# Tuning a minibinder against an NlpC/P60 domain

The target is an NlpC/P60 domain-containing protein from Erythrobacteraceae, possibly just one domain of the full protein.

Target sequence: MAADNAEVSRGDALAQAAAGLIGTPFRLYGRDVETGLDCIGLLHESLRRIGISAPAPSGYRLRNSAPSRWFAAAGQYGLEQATGCDRRGDVLLVQPGPGQQHIQIIEASSEIIHAHAGIRRVVRGRRDPTLTTVARWRFPS

Starting minibinder, 67 residues: QPVFKVHFKSGLDIDIYKEKDGDYTVKYKGKSFKFKPNVKTVIKLDENYLVSVKLKNNKLIAELKEA

Structure prediction before any mutation:
């Protein structure tokens, strides 16, 4: 009897949820699938879809929603800081250029899901390992 | 929206939903089977399949068995 076992981590579930949002319009400060998402909105909606939500801060000003504020919130979702190689479901904060921070969700070997301002929608892309990784978060095992 | 989608090598698929009371539901061919977190639960899906499921922390572990 060959074992027919399956293991599905919350990281796998997060990546699957993010992939299901491909095609969603991009909107700076967007938090609503129907009107658009930015990179924080993509992450928040992906987490919500796998049953993990945290309250959005009331009175939060949209112009002050830098991705670095996410450091304080990650623990509320059960994410922990991680090091080492990319794993499916990792949430990366990368710095593509000076003054630019961007959230990417690792989907597969060398693939990410992210909200792309230039393309104006959530897309699958290639992971560029030369980008500075400012932080990495992961659901603990 | 299922919180986990499970794909077995045999081709069987099951979806897992989170309930408001903190329990979980396996959905299979229109049927629902409840299980508690952190408790290994054996579910008879139909005449052909038994599945054991356990959600331990951040990982759903499932094993398919012949009924």
């Amino acid at each position: 009897m060959a074992a027919d076992n399956a293991e599905v981590s919350r990281g796998d579930a997060l990546a699957q949820a993010a992939a299901g949002l491909i095609g969603t319009p991009f909107r700076l400060y967007g938090r609503d699938v129907e009107t658009g998402l930015d990179c924080i909105g993509l992450l928040h909606e992906s987490l919500r879809r796998i049953g993990i939500s945290a309250p959005a801060p009331s009175g939060y000003r949209l112009r002050n929603s830098a991705p670095s504020r996410w450091f304080a919130a990650a623990g509320q979702y059960g994410l922990e800081q991680a090091t080492g190689c990319d794993r499916r479901g990792d949430v990366l904060l990368v710095q593509p250029g000076p003054g630019q921070q961007h959230i990417q969700i690792i989907e597969a070997s060398s693939e990410i899901i992210h909200a792309h301002a230039g393309i104006r929608r959530v897309v699958r892309g290639r992971r560029d390992p030369t980008l500075t990784t400012v932080a990495r978060w992961r659901f603990p095992s | 929206q299922p919180v986990f989608k499970v794909h077995f090598k045999s081709g069987l698929d099951i979806d897992i939903y989170k309930e408001k009371d903190g329990d979980y539901t396996v959905k299979y061919k229109g049927k629902s089977f409840k299980f508690k977190p952190n408790v290994k639960t054996v579910i008879k899906l139909d005449e052909n399949y038994l599945v054991s499921v356990k959600l331990k922390n951040n990982k759903l572990i499932a094993e398919l068995k012949e009924a």

The binder lays its seventh strand antiparallel to a strand near the target's N-terminus. Binder N58, L60, A62 and L64 form backbone hydrogen bonds with target R10, V8, A6 and D4, respectively. From the binder's first strand, F4 and F8 rest against the same stretch, while V3 meets target I50.

All structures and binding effects here are inferred by computation, not observed. Each mutant is built on the best design so far, the incumbent, and compared with it. Mutations are always in the binder.

## 1. L64P

L64 pairs its backbone with target D4. Modeling suggests that, upon L64P, the binder loses much of its affinity.

No reliable bound pose emerges. Proline lacks an amide hydrogen and fits poorly in a regular strand, so it probably disrupts the pairing. The starting design stays.

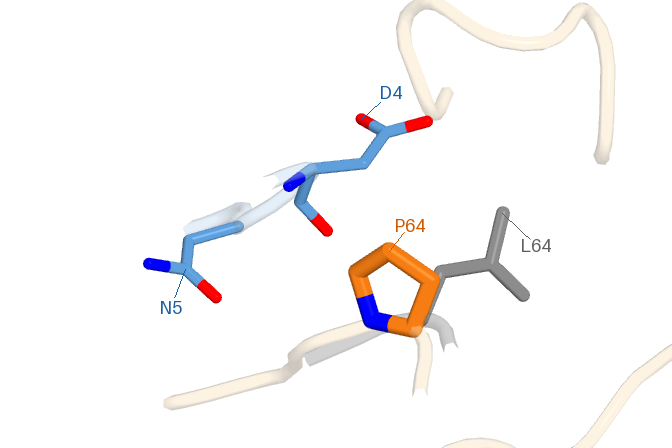
L64P overlaid on the incumbent's pose near target D4 and N5, with the old side chain gray, the new one orange and target residues blue. These views use one predicted model apiece and draw its polar contacts as dashes; the text goes by what most predictions agree on, which may be fewer bonds.

## 2. V3M and L60W

V3 sits against target I50, and L60 pairs with target V8. Together, the mutations are predicted to be strongly unfavorable for binding.

The model cannot place this mutant with confidence, and it is dropped. Both side chains grow, so crowding is plausible, though either could be responsible.

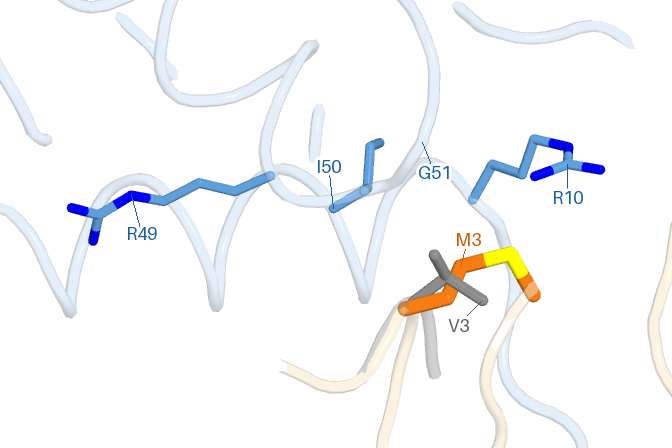
V3M overlaid on the incumbent's pose, with target R10, R49, I50 and G51.

## 3. H7K and I61T

H7, on the first strand, grazes target A6. I61, on the pairing strand, brushes target A6 and E7. The pair is a computed gain for binding and becomes the incumbent.

K7 still only grazes A6, but T61 now settles against target E7. Threonine keeps the branched shape that strands favor and may be a better neighbor for glutamate. Lysine's charge could also help near this acidic stretch, so the credit cannot be assigned.

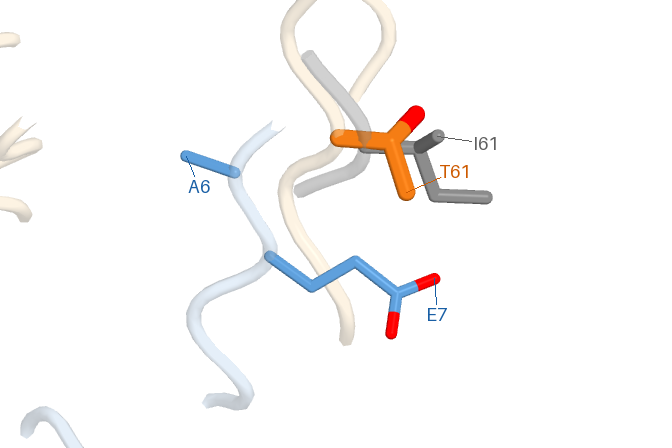
I61T beside target A6 and E7.

## 4. E63I and L64E

E63 lies against target A3 and N5, and L64 pairs with target D4. Modeling suggests a sharp drop in affinity upon this double mutation.

No dependable pose is found, and the incumbent holds. Glutamate at 64 would trade a hydrophobic side chain for a negative charge near target D4, though E63I may also contribute.

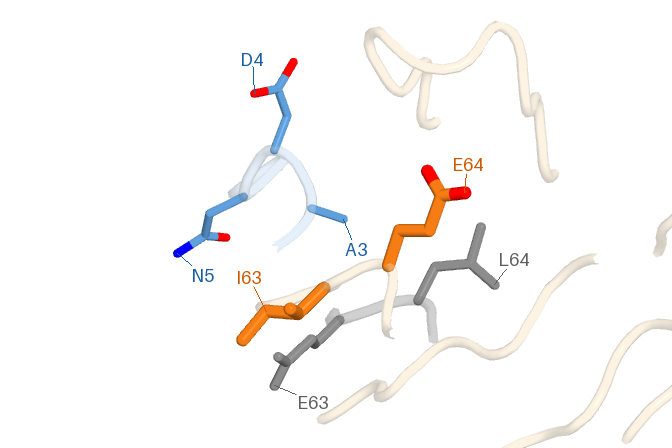
E63I and L64E with target A3, D4 and N5.

## 5. V3T and L64Y

V3 contacts target I50, while L64 sits opposite target D4. The combination is expected to be highly unfavorable for binding.

Its placement is uncertain, and it is discarded. Threonine adds polarity to a hydrophobic contact, and tyrosine may be too bulky for leucine's space.

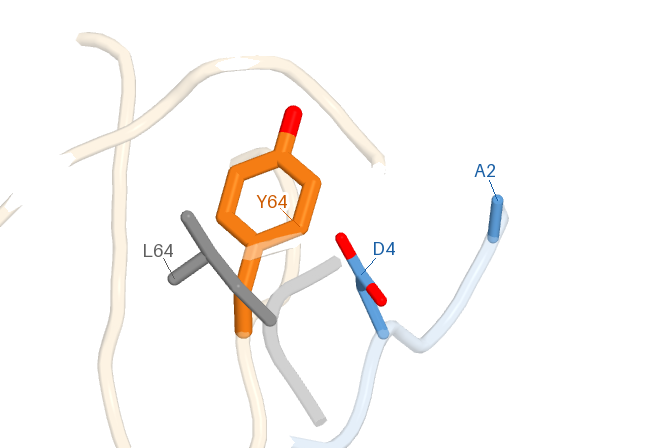
L64Y near target A2 and D4.

## 6. N38G and E63Q

N38 is a loop residue with no lasting target contact. E63 rests on target A3 and N5. This mutant is a predicted gain for binding and takes over as incumbent.

Q63 keeps the A3 contact and forms a hydrogen bond to target N5. Glutamine has glutamate's reach but can donate hydrogen bonds, and it removes a negative charge near target D4 and E7. G38 makes no steady contact, although an effect through the fold is possible.

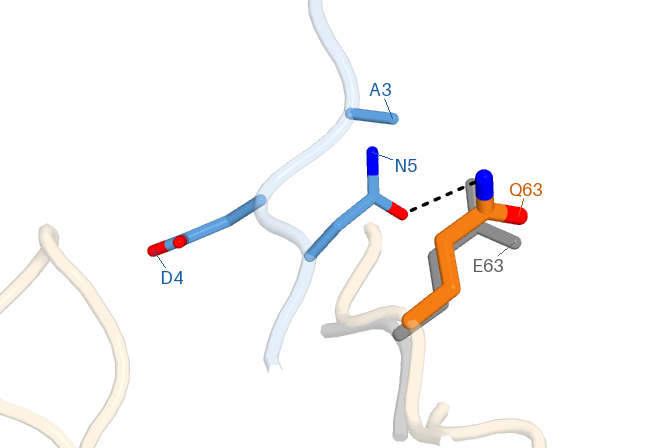
E63Q with target A3, D4 and N5.

## 7. K59Y and L64F

K59 lies along target E7 and S9, forming a salt bridge with E7. L64 pairs with target D4. Modeling suggests that the binder loses substantial affinity with these mutations.

The mutant has no convincing pose and is set aside. Tyrosine cannot make the salt bridge, and phenylalanine may crowd position 64. Every replacement for L64 so far has accompanied a large predicted loss, but only proline was tested alone.

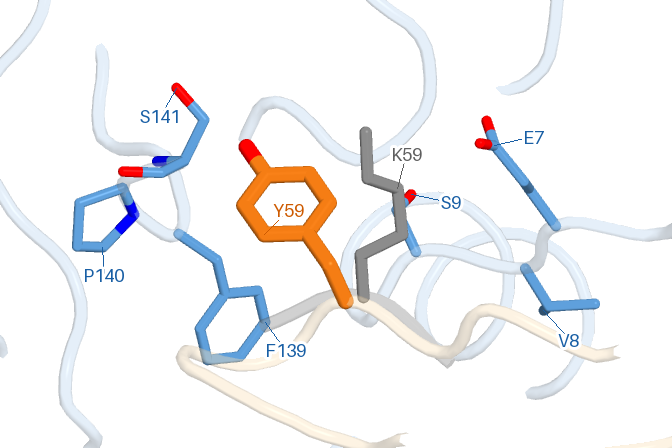
K59Y overlaid on the incumbent's pose, with target E7, V8, S9, F139, P140 and S141.

## 8. K18N and E66Y

K18, on the second strand, touches target G51 and hydrogen-bonds to its backbone. E66 just reaches target M1. The pair is predicted to be roughly neutral for binding, so the incumbent stays.

The shorter N18 only skims G51, and Y66 finds no steady partner. The hydrogen bond to G51 appears dispensable, at least in this combination.

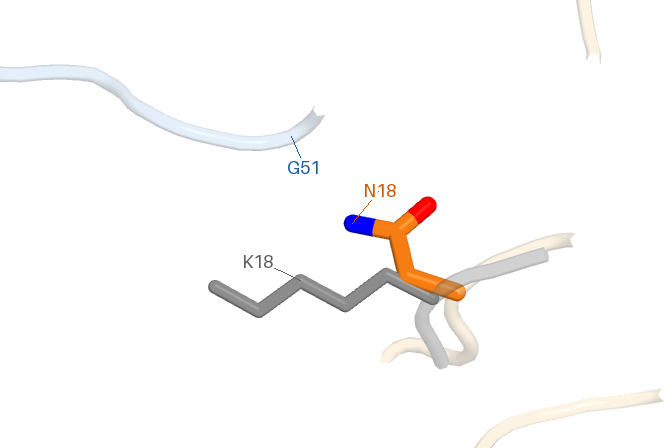
K18N beside target G51.

## 9. K7H and Q63E

K7 grazes target A6. Q63 touches target A3 and hydrogen-bonds to N5. Restoring both starting residues is a large computed loss for binding and is not kept.

H7 still grazes A6, and E63 contacts A3 and N5 without the hydrogen bond. Binder K59 also loses its salt bridge to target E7. Both mutations make the binder more negative, which likely suits this acidic strand poorly. Since T61 and G38 remain, at least one of K7 and Q63 seems to matter.

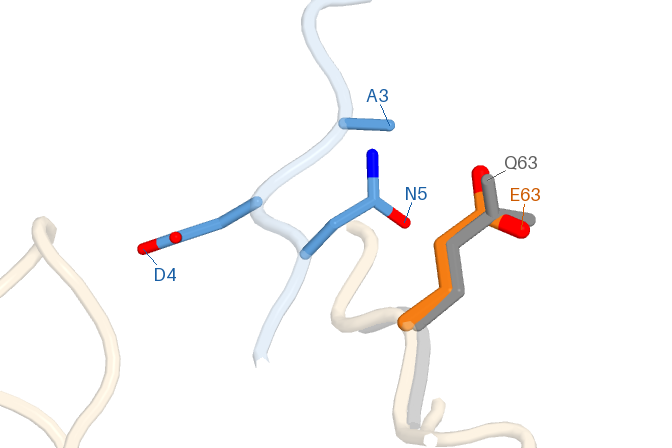
Q63E with target A3, D4 and N5.

## 10. F4Y and F8Y

F4 nestles against target V8, R10 and A13, while F8 covers target D4, N5 and A6. The two mutations are modeled as very unfavorable for binding.

No trustworthy pose results, and both phenylalanines stay. Each ring gains only a hydroxyl, but burying one without a hydrogen-bond partner is costly, which may be the problem at either site.

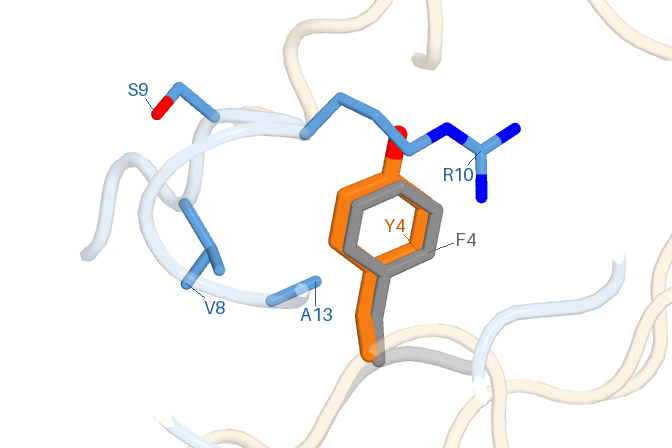
F4Y with target V8, S9, R10 and A13.

## 11. N57D

N57, in the loop before the pairing strand, leans on target S141. Modeling suggests that the binder loses affinity upon N57D, so asparagine stays.

D57 makes only glancing contact with target P140 and S141. The two side chains have similar shapes, which points to charge. S141 ends the modeled chain, and its terminal carboxylate could repel aspartate.

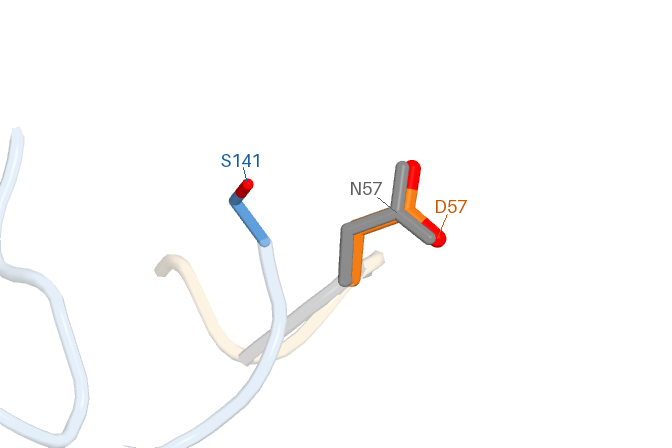
N57D beside target S141.

## 12. F8Y and K9H

F8 lies over target D4 to A6, and the backbone of loop residue K9 hydrogen-bonds to target D4. The pair is a large predicted loss for binding and is dropped.

The binder adopts a different pose. H9 meets target F26 and L28, and the backbones of Y8 and H9 hydrogen-bond to target Q100. The shift may reflect a poorer fit at the original site. F8Y is a suspect, having appeared in mutant 10 too, but neither mutant isolates it.

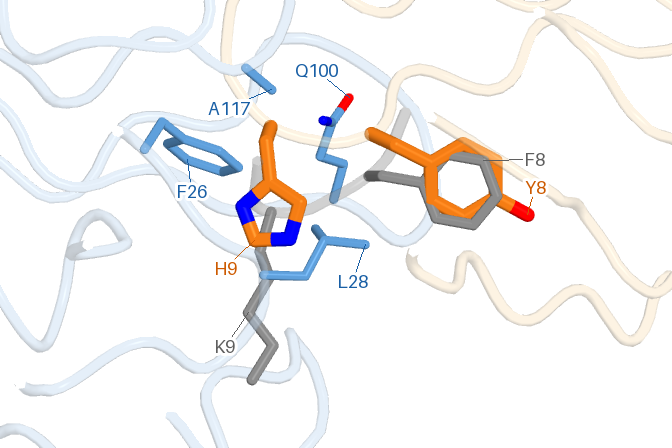
F8Y and K9H, with the old binder overlaid on the new pose near target F26, L28, Q100 and A117.

## 13. V6M and L60Y

V6, on the first strand, lightly touches target A6 and V8. L60 pairs with V8. The mutations are computed to be markedly unfavorable for binding.

The model gives no credible placement, and the incumbent stands. As in mutant 2, an aromatic at 60 arrives with a second enlarged side chain, perhaps overfilling the space beside the paired strands.

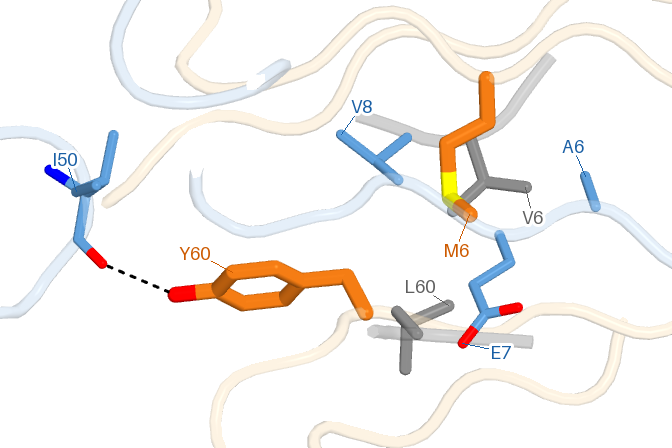
V6M and L60Y with target A6, E7, V8 and I50.

## 14. L60I

L60 hydrogen-bonds to target V8, backbone to backbone. Modeling suggests that the binder gains affinity upon L60I, making this the new incumbent.

I60 keeps the same pairing, so the contacts do not explain the gain. Isoleucine favors strands and may steady this one without the bulk of tryptophan or tyrosine.

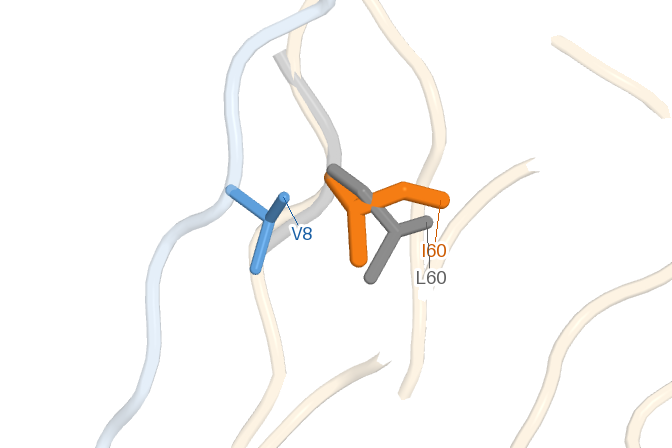
L60I beside target V8.

## 15. K18Q and A62R

K18 hydrogen-bonds to the backbone of target G51, and A62 pairs with target A6. This mutant is a major predicted loss for binding and is not carried forward.

Its bound pose is unresolved. Since K18N appeared tolerable, A62R is the likelier cause. Strand side chains alternate direction, so 62 should share a face with 60 and 64, where a long, charged arginine may not fit.

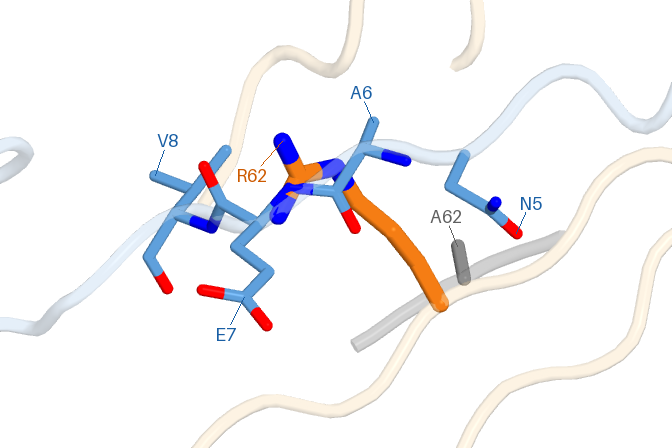
A62R overlaid on the incumbent's pose, with target N5, A6, E7 and V8.

## 16. T25S

T25, on the third strand, has no persistent target contact. T25S is expected to be about neutral for binding, and threonine stays.

S25 makes no steady contact either, consistent with a small change away from the interface.

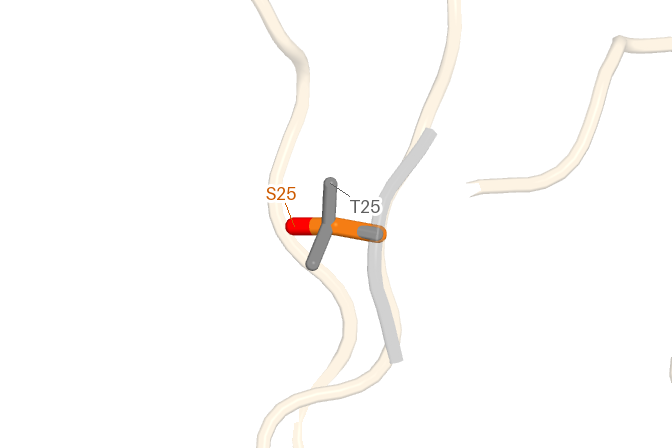
T25S, with no target residue close enough to draw.

## What this target wants

The best design is mutant 14, carrying H7K, N38G, L60I, I61T and E63Q. It is predicted to bind far better than the start, with a confidently modeled interface.

Final sequence: QPVFKVKFKSGLDIDIYKEKDGDYTVKYKGKSFKFKPGVKTVIKLDENYLVSVKLKNNKITAQLKEA

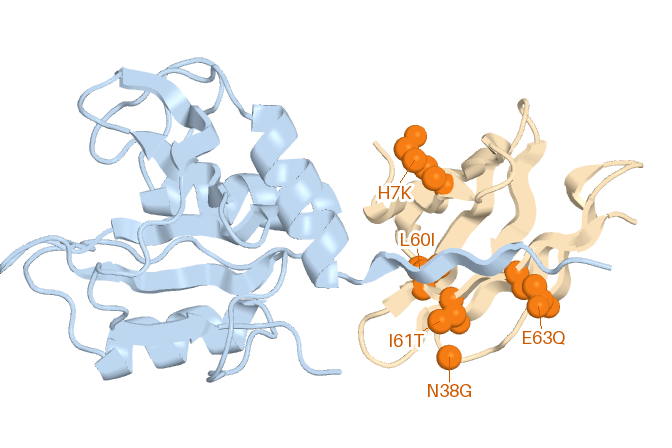
The final complex, with the target pale blue, the binder pale orange and side chains that differ from the start as orange spheres.

The predictions favor a binder that pairs along target D4 to R10 through positions 58, 60, 62 and 64. They favor aliphatic side chains at the last three: isoleucine at 60, alanine at 62 and leucine at 64. Between these, the best design places polar residues, with K59 bridging to target E7, T61 resting beside it and Q63 hydrogen-bonding to target N5.

Around the strand, the predictions support keeping V3, F4 and F8 as hydrophobic contacts, along with K7 and a neutral N57. Binder K18 and T25 look more forgiving.

They disfavor proline at 64 and aspartate at 57. With less certainty, because the mutations came in pairs, they also warn against glutamate at 63 or 64, aromatics at 60 or 64, arginine at 62, and tyrosine at 4, 8 or 59.